# Mutating a nanobody against a FeoA-like domain

The nanobody covers a surface made of a helix, an adjoining loop and nearby strands on the ferrous iron transporter FeoA-like domain-containing protein of an unclassified Sulfurovum. The patch mixes exposed hydrophobic side chains with charged ones.

Target sequence: MLLNELDENTKAVITSINAGRELKSRLYSFGLTKGKEFKVKRYSLNKNVVEIEVDRSLVGLRRGESEKIEVEIIS

Starting nanobody: EVQLVESGGGLVQPGGSLRLSCAASGYTFSINVMGWYRQAPGKGREFVAAINRGGSTYYADSVKGRFTISRDNSKNTVYLQMNSLRAEDTAVYYCAALDSIISGNDYWGQGTQVTVSS

Predicted structure:
């Protein structure tokens, strides 16, 4: 399932990143790699941005990024 | 306004080491990640290593175990210790300061050349 399909407070793991080289590199610099666990914290009012917690840091993703990240729910 | 100045590049033999430095001035609390990217001739810029505000570090698979990123907050400086250098590490290395994935507030240094050759 895609990262942008998760409900708030869901814990999940990244299984695949289906992005071009430039976007992958940017995601990697914020720690978003295959096998990384994270928790969905909140969505923006229009749901165009999801905020997730990775390694005790908050990272915001637009729909263009979050729809390219495949995940599995942990809890 | 953030300004980044890299130093420490040079020519080194395979198996050698270099330490890159990136001095930041005008740093703001909005910067969440500092790190290193590189660009070899005829190739796109690629991620090398990053350190976030909380001290967590991230590395490209191609450099894991050989490169170490660190930060000295008292000097506003980020370092890249590069060990066991290979010819394929030859590139211009750029320091970057990134606000967020979705923000346009990225800051880049001028680049420093690293050449690994016999």
């Amino acid at each position: 399932m895609l990262l942008n399909e998760l409900d708030e407070n869901t814990k999940a793991v990244i299984t695949s990143i289906n992005a071009g080289r430039e976007l992958k590199s940017r995601l990697y610099s914020f720690g978003l790699t295959k096998g990384k666990e994270f928790k969905v914290k909140r969505y923006s009012l229009n749901k165009n941005v999801v905020e997730i917690e990775v390694d005790r840091s908050l990272v915001g993703l637009r729909r263009g990024e979050s729809e390219k990240i495949e995940v599995e729910i942990i809890s | 306004e953030v300004q980044l100045v890299e130093s420490g590049g040079g020519l080194v033999q395979p198996g050698g080491s270099l330490r890159l430095s990136c001095a930041a001035s005008g740093y703001t609390f909005s910067i969440n990640v500092m790190g290193w990217y590189r660009q070899a001739p005829g190739k796109g810029r690629e991620f090398v290593a990053a350190i976030n505000r909380g001290g967590s570090t991230y590395y490209a698979d191609s450099v894991k175990g050989r490169f170490t990123i660190s930060r000295d907050n008292s000097k506003n400086t980020v370092y890249l210790q590069m060990n066991s250098l290979r010819a394929e590490d030859t590139a211009v290395y750029y320091c970057a300061a990134l606000d967020s994935i979705i923000s346009g507030n990225d800051y880049w240094g001028q680049g420093t050349q690293v050449t690994v050759s016999s």

Numbering is sequential along each chain and follows no antibody scheme. Every structure, gain, loss and neutral effect described here is estimated by computation rather than measured.

Initially, binder Val33, Tyr37, Phe47 and Ala50 gather around target Ser29, while binder Asn52 and Tyr58 hydrogen-bond to target Ser57 and Asp55, respectively. The binder's CDR3 loop reaches target Arg26, Phe30 and Leu61. Each step mutates the incumbent, the best design so far, and is compared with it. All mutations are in the binder.

## Step 1: Leu98His

Leu98His is predicted to diminish binding. Leu98 in CDR3 rests against target Phe30, whereas the histidine variant cannot be placed reliably on the target. A polar imidazole may be a poor substitute beside this hydrophobic ring. The starting design stays.

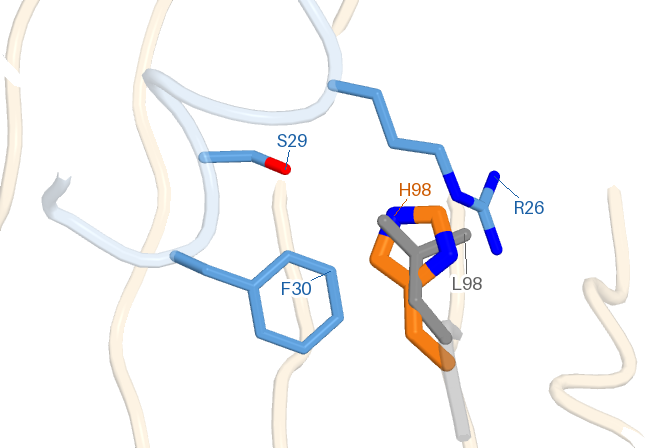
Leu98His overlaid on the earlier pose near target Arg26, Ser29 and Phe30, with the old side chain gray, the new one orange and target residues blue. Dashes in these pictures mark polar contacts in a single prediction; the discussion ignores those that don't recur across predictions.

## Step 2: Val33Tyr/Ser56Lys

With Val33Tyr/Ser56Lys, the modelled interaction gets much weaker. Val33 in CDR1 fits against target Ser29 and Phe30, and Ser56 in CDR2 grazes target Asp55. Tyrosine may be too large for the valine's space, but the variant's binding mode is uncertain and neither mutation is tested alone. Both are dropped.

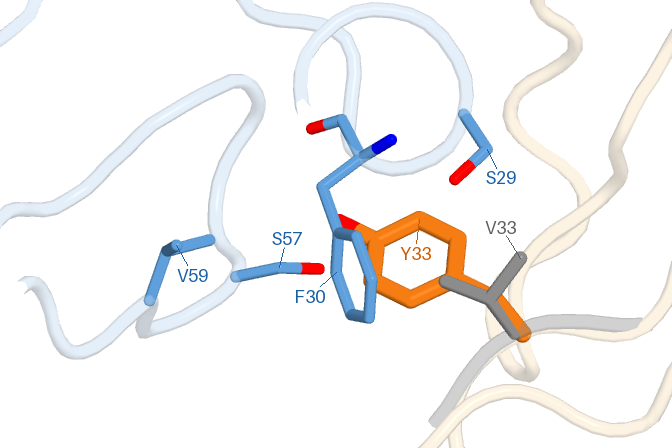
Val33Tyr overlaid on the earlier pose, with target Ser29, Phe30, Ser57 and Val59.

## Step 3: Ala50Pro/Leu98Val/Ile102Pro

The Ala50Pro/Leu98Val/Ile102Pro variant is far less likely to bind, by the model, and is discarded. In the incumbent, Ala50 meets target Ser29, Leu98 meets Phe30, and Ile102 lies against Val49, Leu61 and Arg62. No dependable pose emerges after mutation. Prolines restrict the backbone and remove its amide hydrogen, while valine shortens the reach toward Phe30; any of these could contribute.

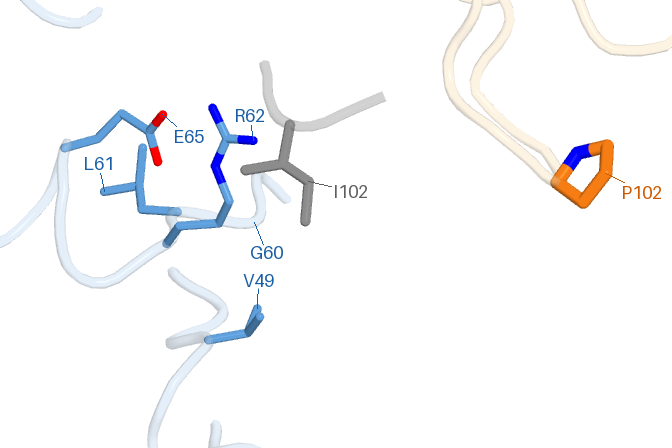
Ile102Pro overlaid on the earlier pose, with target Val49, Leu61 and Arg62.

## Step 4: Tyr58Asp/Leu98Phe/Ser100Leu

Tyr58Asp/Leu98Phe/Ser100Leu is predicted to diminish binding sharply. Tyr58 in CDR2 covers target Phe30 and Gly31 and hydrogen-bonds to Asp55, Leu98 adjoins Phe30, and the Ser100 backbone bonds to Arg26. Aspartate at 58 removes a ring and could repel target Asp55, although the unresolved pose and combined mutations leave the cause open. The incumbent stands.

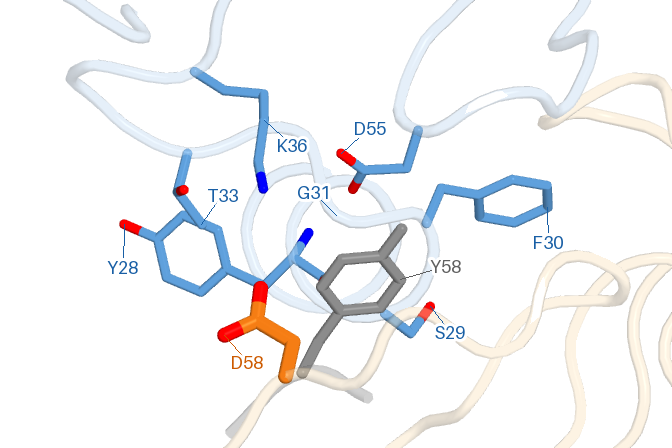
Tyr58Asp with target Phe30, Gly31, Lys36 and Asp55.

## Step 5: Asp99Lys

The modelled interaction gets stronger with Asp99Lys, which becomes the incumbent. Either side chain at this CDR3 position only brushes target Phe30, so the contacts do not explain the gain. Removing the negative charge might act indirectly on the loop.

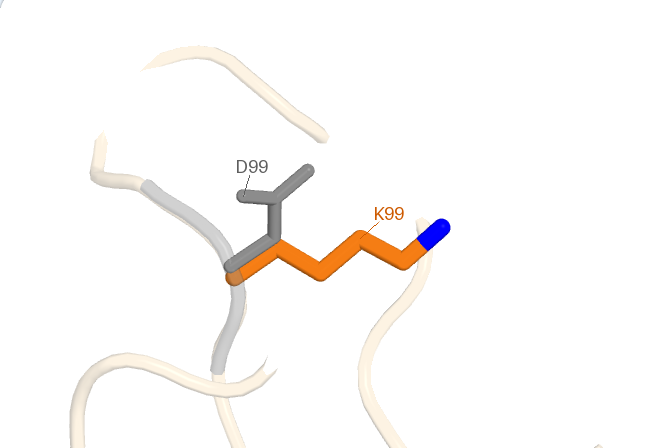
Asp99Lys, with no target residue near enough to be drawn.

## Step 6: Leu98Phe/Ile101Ser/Ile102Val

Leu98Phe/Ile101Ser/Ile102Val is predicted to boost binding greatly, and all three mutations are carried forward. Phe98 extends the leucine's contact with target Phe30 to Arg26 and Ser29. Ser101 largely withdraws, and Val102 takes over most of the former Ile101 site, against target Leu27, Phe30, Leu61 and Glu65, with a backbone hydrogen bond to Arg26.

Binder Ser100 and Ser103 lose their backbone bonds to Arg26, but Ser100 and Val102 now pair with the backbone of target Gly60. Outside CDR3, binder Tyr37 gains a bond to the target Ser25 backbone, and Ser56 settles against Asp55. The loop appears to reseat along the target strand, a benefit that cannot be assigned to one mutation.

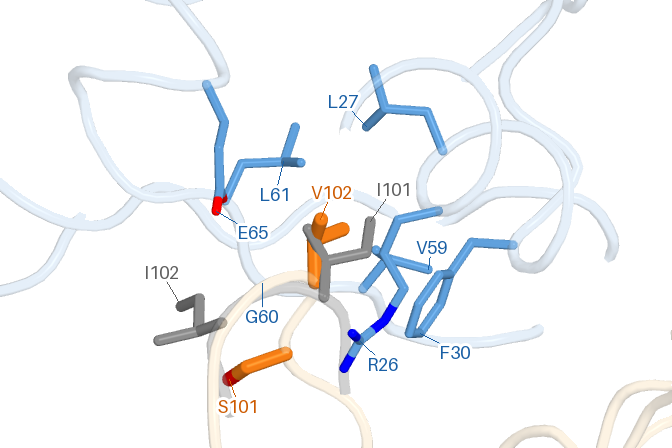
Ile102Val and Ile101Ser with target Arg26, Leu27, Phe30, Gly60 and Leu61.

## Step 7: Asn32Phe

Asn32Phe makes the design far less likely to bind, by the model. Asn32 in CDR1 hydrogen-bonds to the backbone of target Leu58, while phenylalanine finds no lasting partner. Binder Val33 also leaves target Ser29, and Ser103 loses its bond to Glu65, although the Gly104 backbone gains one to Arg26. These scattered changes suggest a disturbance beyond the missing asparagine bond. Asn32 is retained.

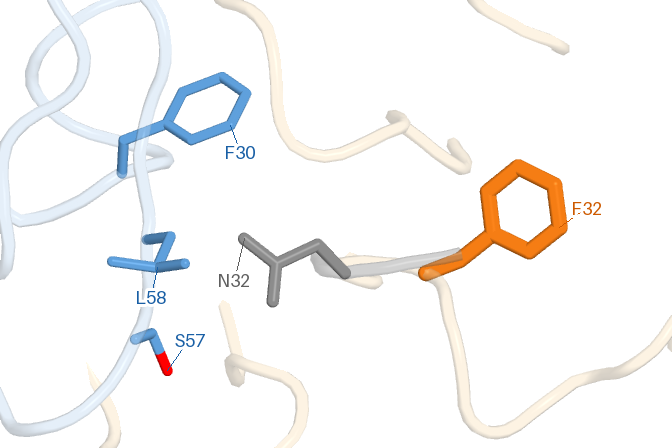
Asn32Phe with target Phe30, Ser57 and Leu58.

## Step 8: Asn52Gln

After Asn52Gln, the modelled interaction gets weaker, so the incumbent is kept. The longer CDR2 amide preserves the hydrogen bond to target Ser57 and adds one to the Phe30 backbone, but binder Ser56 loses its contact with target Asp55. Accommodating the extra methylene may cost more than the new bond returns.

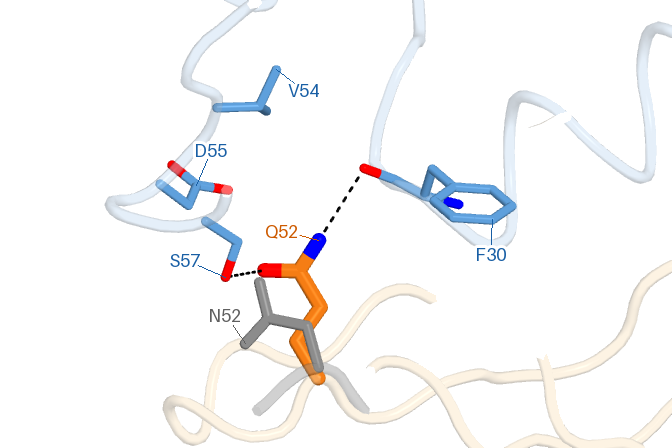
Asn52Gln with target Phe30, Asp55 and Ser57.

## Step 9: Gly104Arg

Gly104Arg is predicted to diminish binding and is rejected. The CDR3 glycine only skims target Arg26, whereas arginine brings a positive charge close to target Arg62. Repulsion is a plausible cause, perhaps alongside reduced backbone freedom.

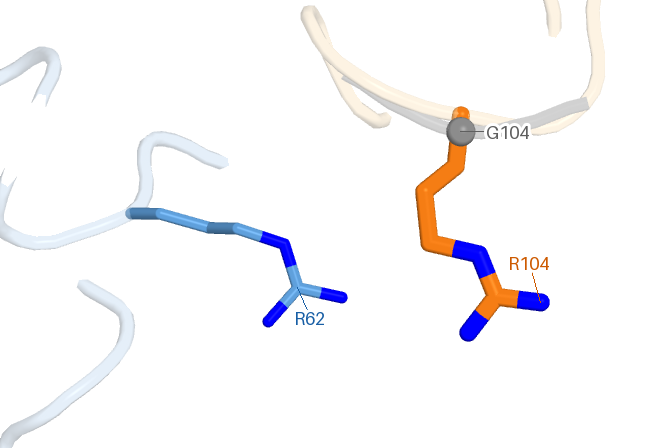
Gly104Arg beside target Arg62.

## Step 10: Asn32Ala/Arg53Pro/Ser101Gly

The modelled interaction gets much weaker with Asn32Ala/Arg53Pro/Ser101Gly. Ala32 cannot make the asparagine's bond to target Leu58, and Gly101 remains as marginal a contact as serine. Neither residue at CDR2 position 53 engages the target consistently, yet nearby Ser56 loses target Asp55. Altered loop shapes may be responsible, and none of the mutations is kept.

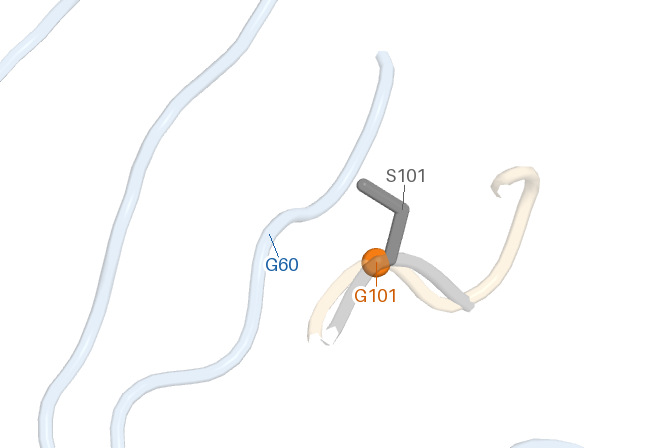
Ser101Gly beside target Gly60.

## Step 11: Ser103Arg/Asp106Glu

Ser103Arg/Asp106Glu yields a new incumbent that is more likely to bind, by the model. Ser103 hydrogen-bonds to target Arg62 and Glu65; Arg103 instead lies along Glu65 and forms a salt bridge with Glu22, at the price of approaching positively charged Arg26. Glu106 preserves the aspartate's salt bridge to Arg26. Unlike the arginine tried at 104, Arg103 finds an acidic partner, which may explain the gain, though Glu106 could share the credit.

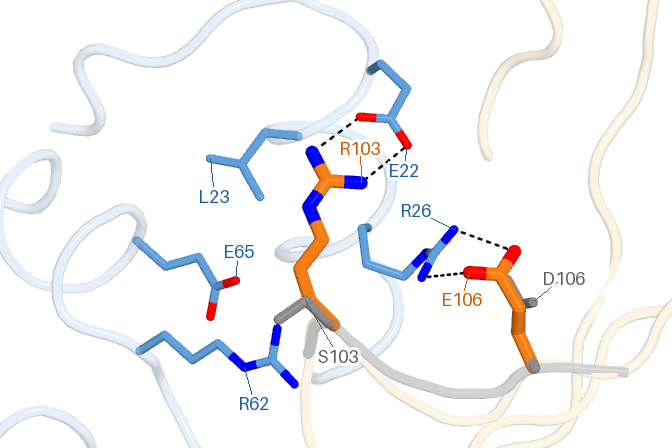
Ser103Arg and Asp106Glu with target Glu22, Arg26, Arg62 and Glu65.

## Step 12: Lys99Ser/Ser101Tyr

Lys99Ser/Ser101Tyr is predicted to boost binding, and both mutations are adopted. Position 99 still only grazes target Phe30, so its positive charge seems dispensable. Where Ser101 made glancing contacts, Tyr101 lays a ring over target Val49 and Gly60. Glycine leaves room for a flat side chain, making this the likelier source of the gain. The design improves even though binder Asn32 loses its bond to target Leu58.

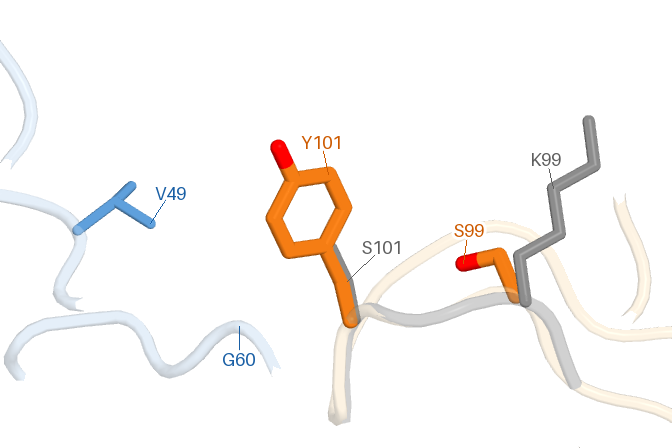
Ser101Tyr and Lys99Ser with target Val49 and Gly60.

## Step 13: Ala50Asn/Tyr101Asn

With Ala50Asn/Tyr101Asn, the design is far less likely to bind, by the model, and its placement becomes uncertain. Asn101 removes the ring covering target Val49 and Gly60, while Asn50 adds bulk where alanine meets target Ser29. Earlier incumbents tolerate a small polar residue at 101, so crowding at 50 is a reasonable suspect. Both mutations are set aside.

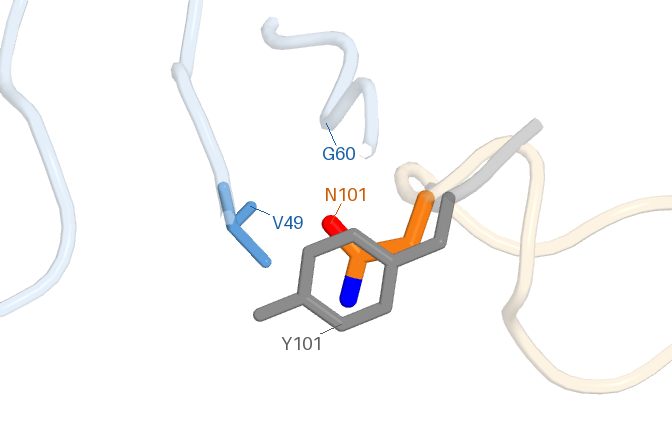
Tyr101Asn with target Val49 and Gly60.

## Step 14: Asn32Ile/Ser56Leu

Asn32Ile/Ser56Leu makes the modelled interaction weaker, leaving the incumbent in place. Asn32 and Ser56 only lightly touch target Leu58 and Asp55, respectively. Ile32 now contacts Phe30 and Leu56 presses against Asp55, but binder Asn52 loses its hydrogen bond to target Ser57. The added packing may not repay that loss or the cost of shielding an acid with leucine.

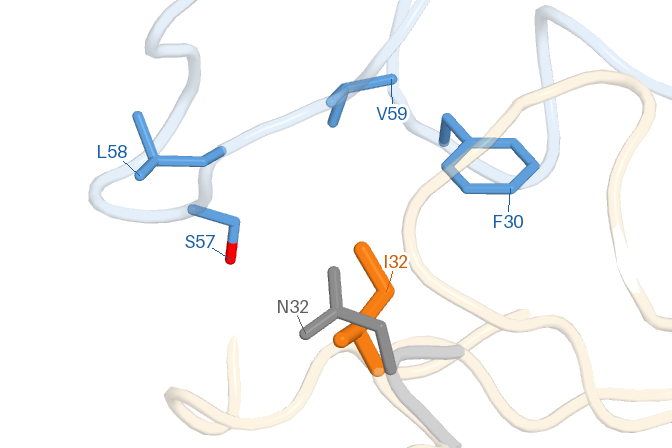
Asn32Ile with target Phe30, Ser57, Leu58 and Val59.

## Step 15: Ser100Gly/Tyr101Phe

Ser100Gly/Tyr101Phe leaves predicted binding essentially unchanged, and the incumbent stays. Gly100 keeps the main-chain hydrogen bond to target Gly60, and Phe101 covers Val49 and Gly60 as tyrosine does. Neither hydroxyl appears necessary, consistent with contacts made by the backbone at 100 and the ring at 101.

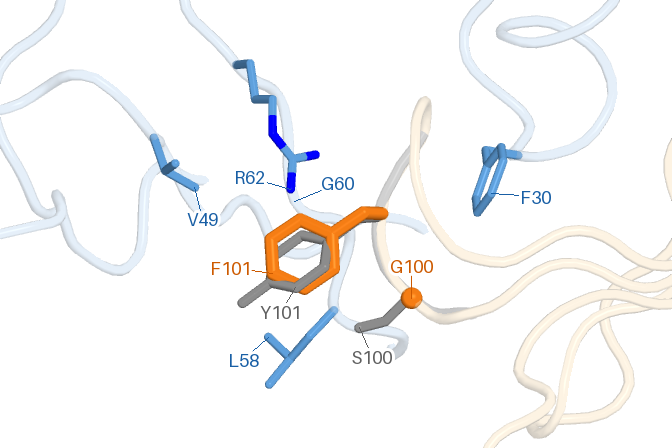
Tyr101Phe and Ser100Gly with target Phe30, Val49 and Gly60.

## Step 16: Ala50Ser/Tyr58Ser/Arg103Trp

Ala50Ser/Tyr58Ser/Arg103Trp is predicted to diminish binding substantially and is not retained. Ser58 gives up the tyrosine's packing around target Phe30 and its bond to Asp55. Trp103 abandons the Glu22 salt bridge to lie over Val49, Gly60, Leu61 and Arg62, and binder Val33 loses target Ser29. New hydrogen bonds from Ser50 to the target Ser29 backbone and from Tyr101 to target Glu51 apparently cannot compensate.

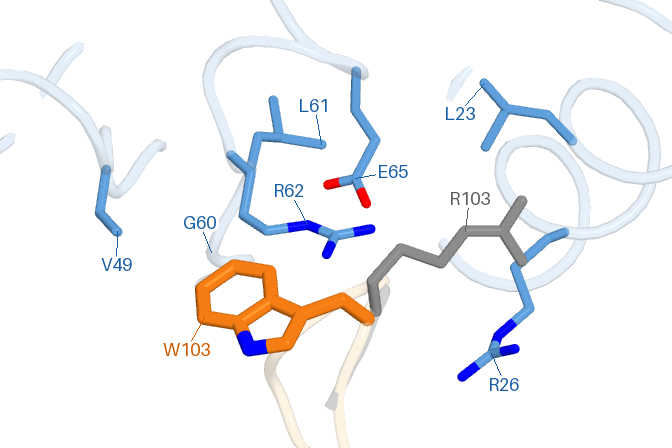
Arg103Trp with target Val49, Gly60, Leu61 and Arg62.

## Step 17: Val102Ile/Glu106Asp

The modelled interaction gets weaker with Val102Ile/Glu106Asp, so neither reversion is kept. Ile102 retains the backbone bonds and most of the valine's contacts, trading packing against target Arg26 for Val59. Asp106 still forms the Arg26 salt bridge. Side-chain length may matter to the fit, but such similar contacts offer little explanation.

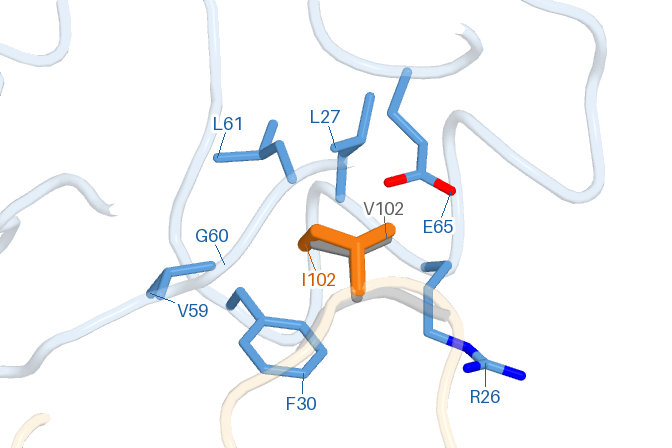
Val102Ile with target Arg26, Leu27, Phe30, Val59 and Leu61.

## Step 18: Phe98Trp/Arg103Pro/Glu106His

The Phe98Trp/Arg103Pro/Glu106His variant is far less likely to bind, by the model, and is rejected. It removes the side chains that form salt bridges with target Glu22 and Arg26, and enlarges the ring beside Arg26, Ser29 and Phe30. Lost charge pairing, crowding and a constrained loop are all possible causes, with no trustworthy pose to distinguish them.

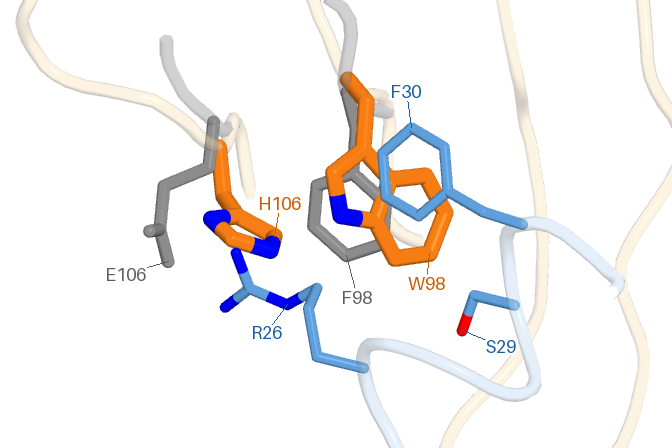
Phe98Trp and Glu106His overlaid on the earlier pose, with target Arg26, Ser29 and Phe30.

## The final design and the target's preferences

The best design is the incumbent from step 12, which carries Leu98Phe/Asp99Ser/Ile101Tyr/Ile102Val/Ser103Arg/Asp106Glu, all in CDR3. It is far more likely to bind than the starting nanobody, by the model, and its interface is predicted with confidence.

Final sequence: EVQLVESGGGLVQPGGSLRLSCAASGYTFSINVMGWYRQAPGKGREFVAAINRGGSTYYADSVKGRFTISRDNSKNTVYLQMNSLRAEDTAVYYCAAFSSYVRGNEYWGQGTQVTVSS

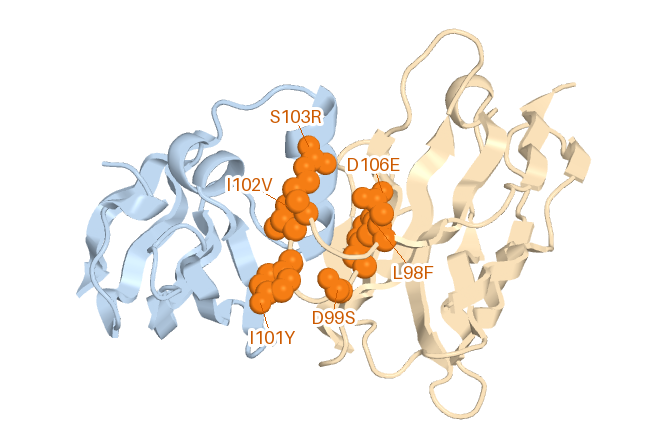
The whole final complex, with the target pale blue, the binder pale orange and side chains that differ from the start as orange spheres.

The predictions favor a hydrophobic center around target Phe30, with binder Phe98 against the helix and a compact Val102 reaching Leu27 and Leu61. Binder positions 100 and 102 pair with target Gly60 through their backbones, while tyrosine or phenylalanine at 101 covers Val49 and Gly60. At the edge, the favored charges are Arg103 facing target Glu22 and Glu106 facing Arg26. Position 99 makes little contact, and the preferred designs lack its original acid.

Outside CDR3, the predictions favor small side chains at binder positions 33 and 50, with Tyr37 and Phe47 against target Ser25 and Ser29. They also favor keeping Asn32, Asn52 for target Ser57, and Tyr58 for Phe30 and Asp55.

Judging by single mutations, the changes to avoid are histidine at 98, phenylalanine at 32, glutamine at 52 and arginine at 104, near target Arg62. Combined mutations argue more tentatively against loop prolines, extra bulk near target Ser29, and giving up the Tyr58 ring or the salt bridges.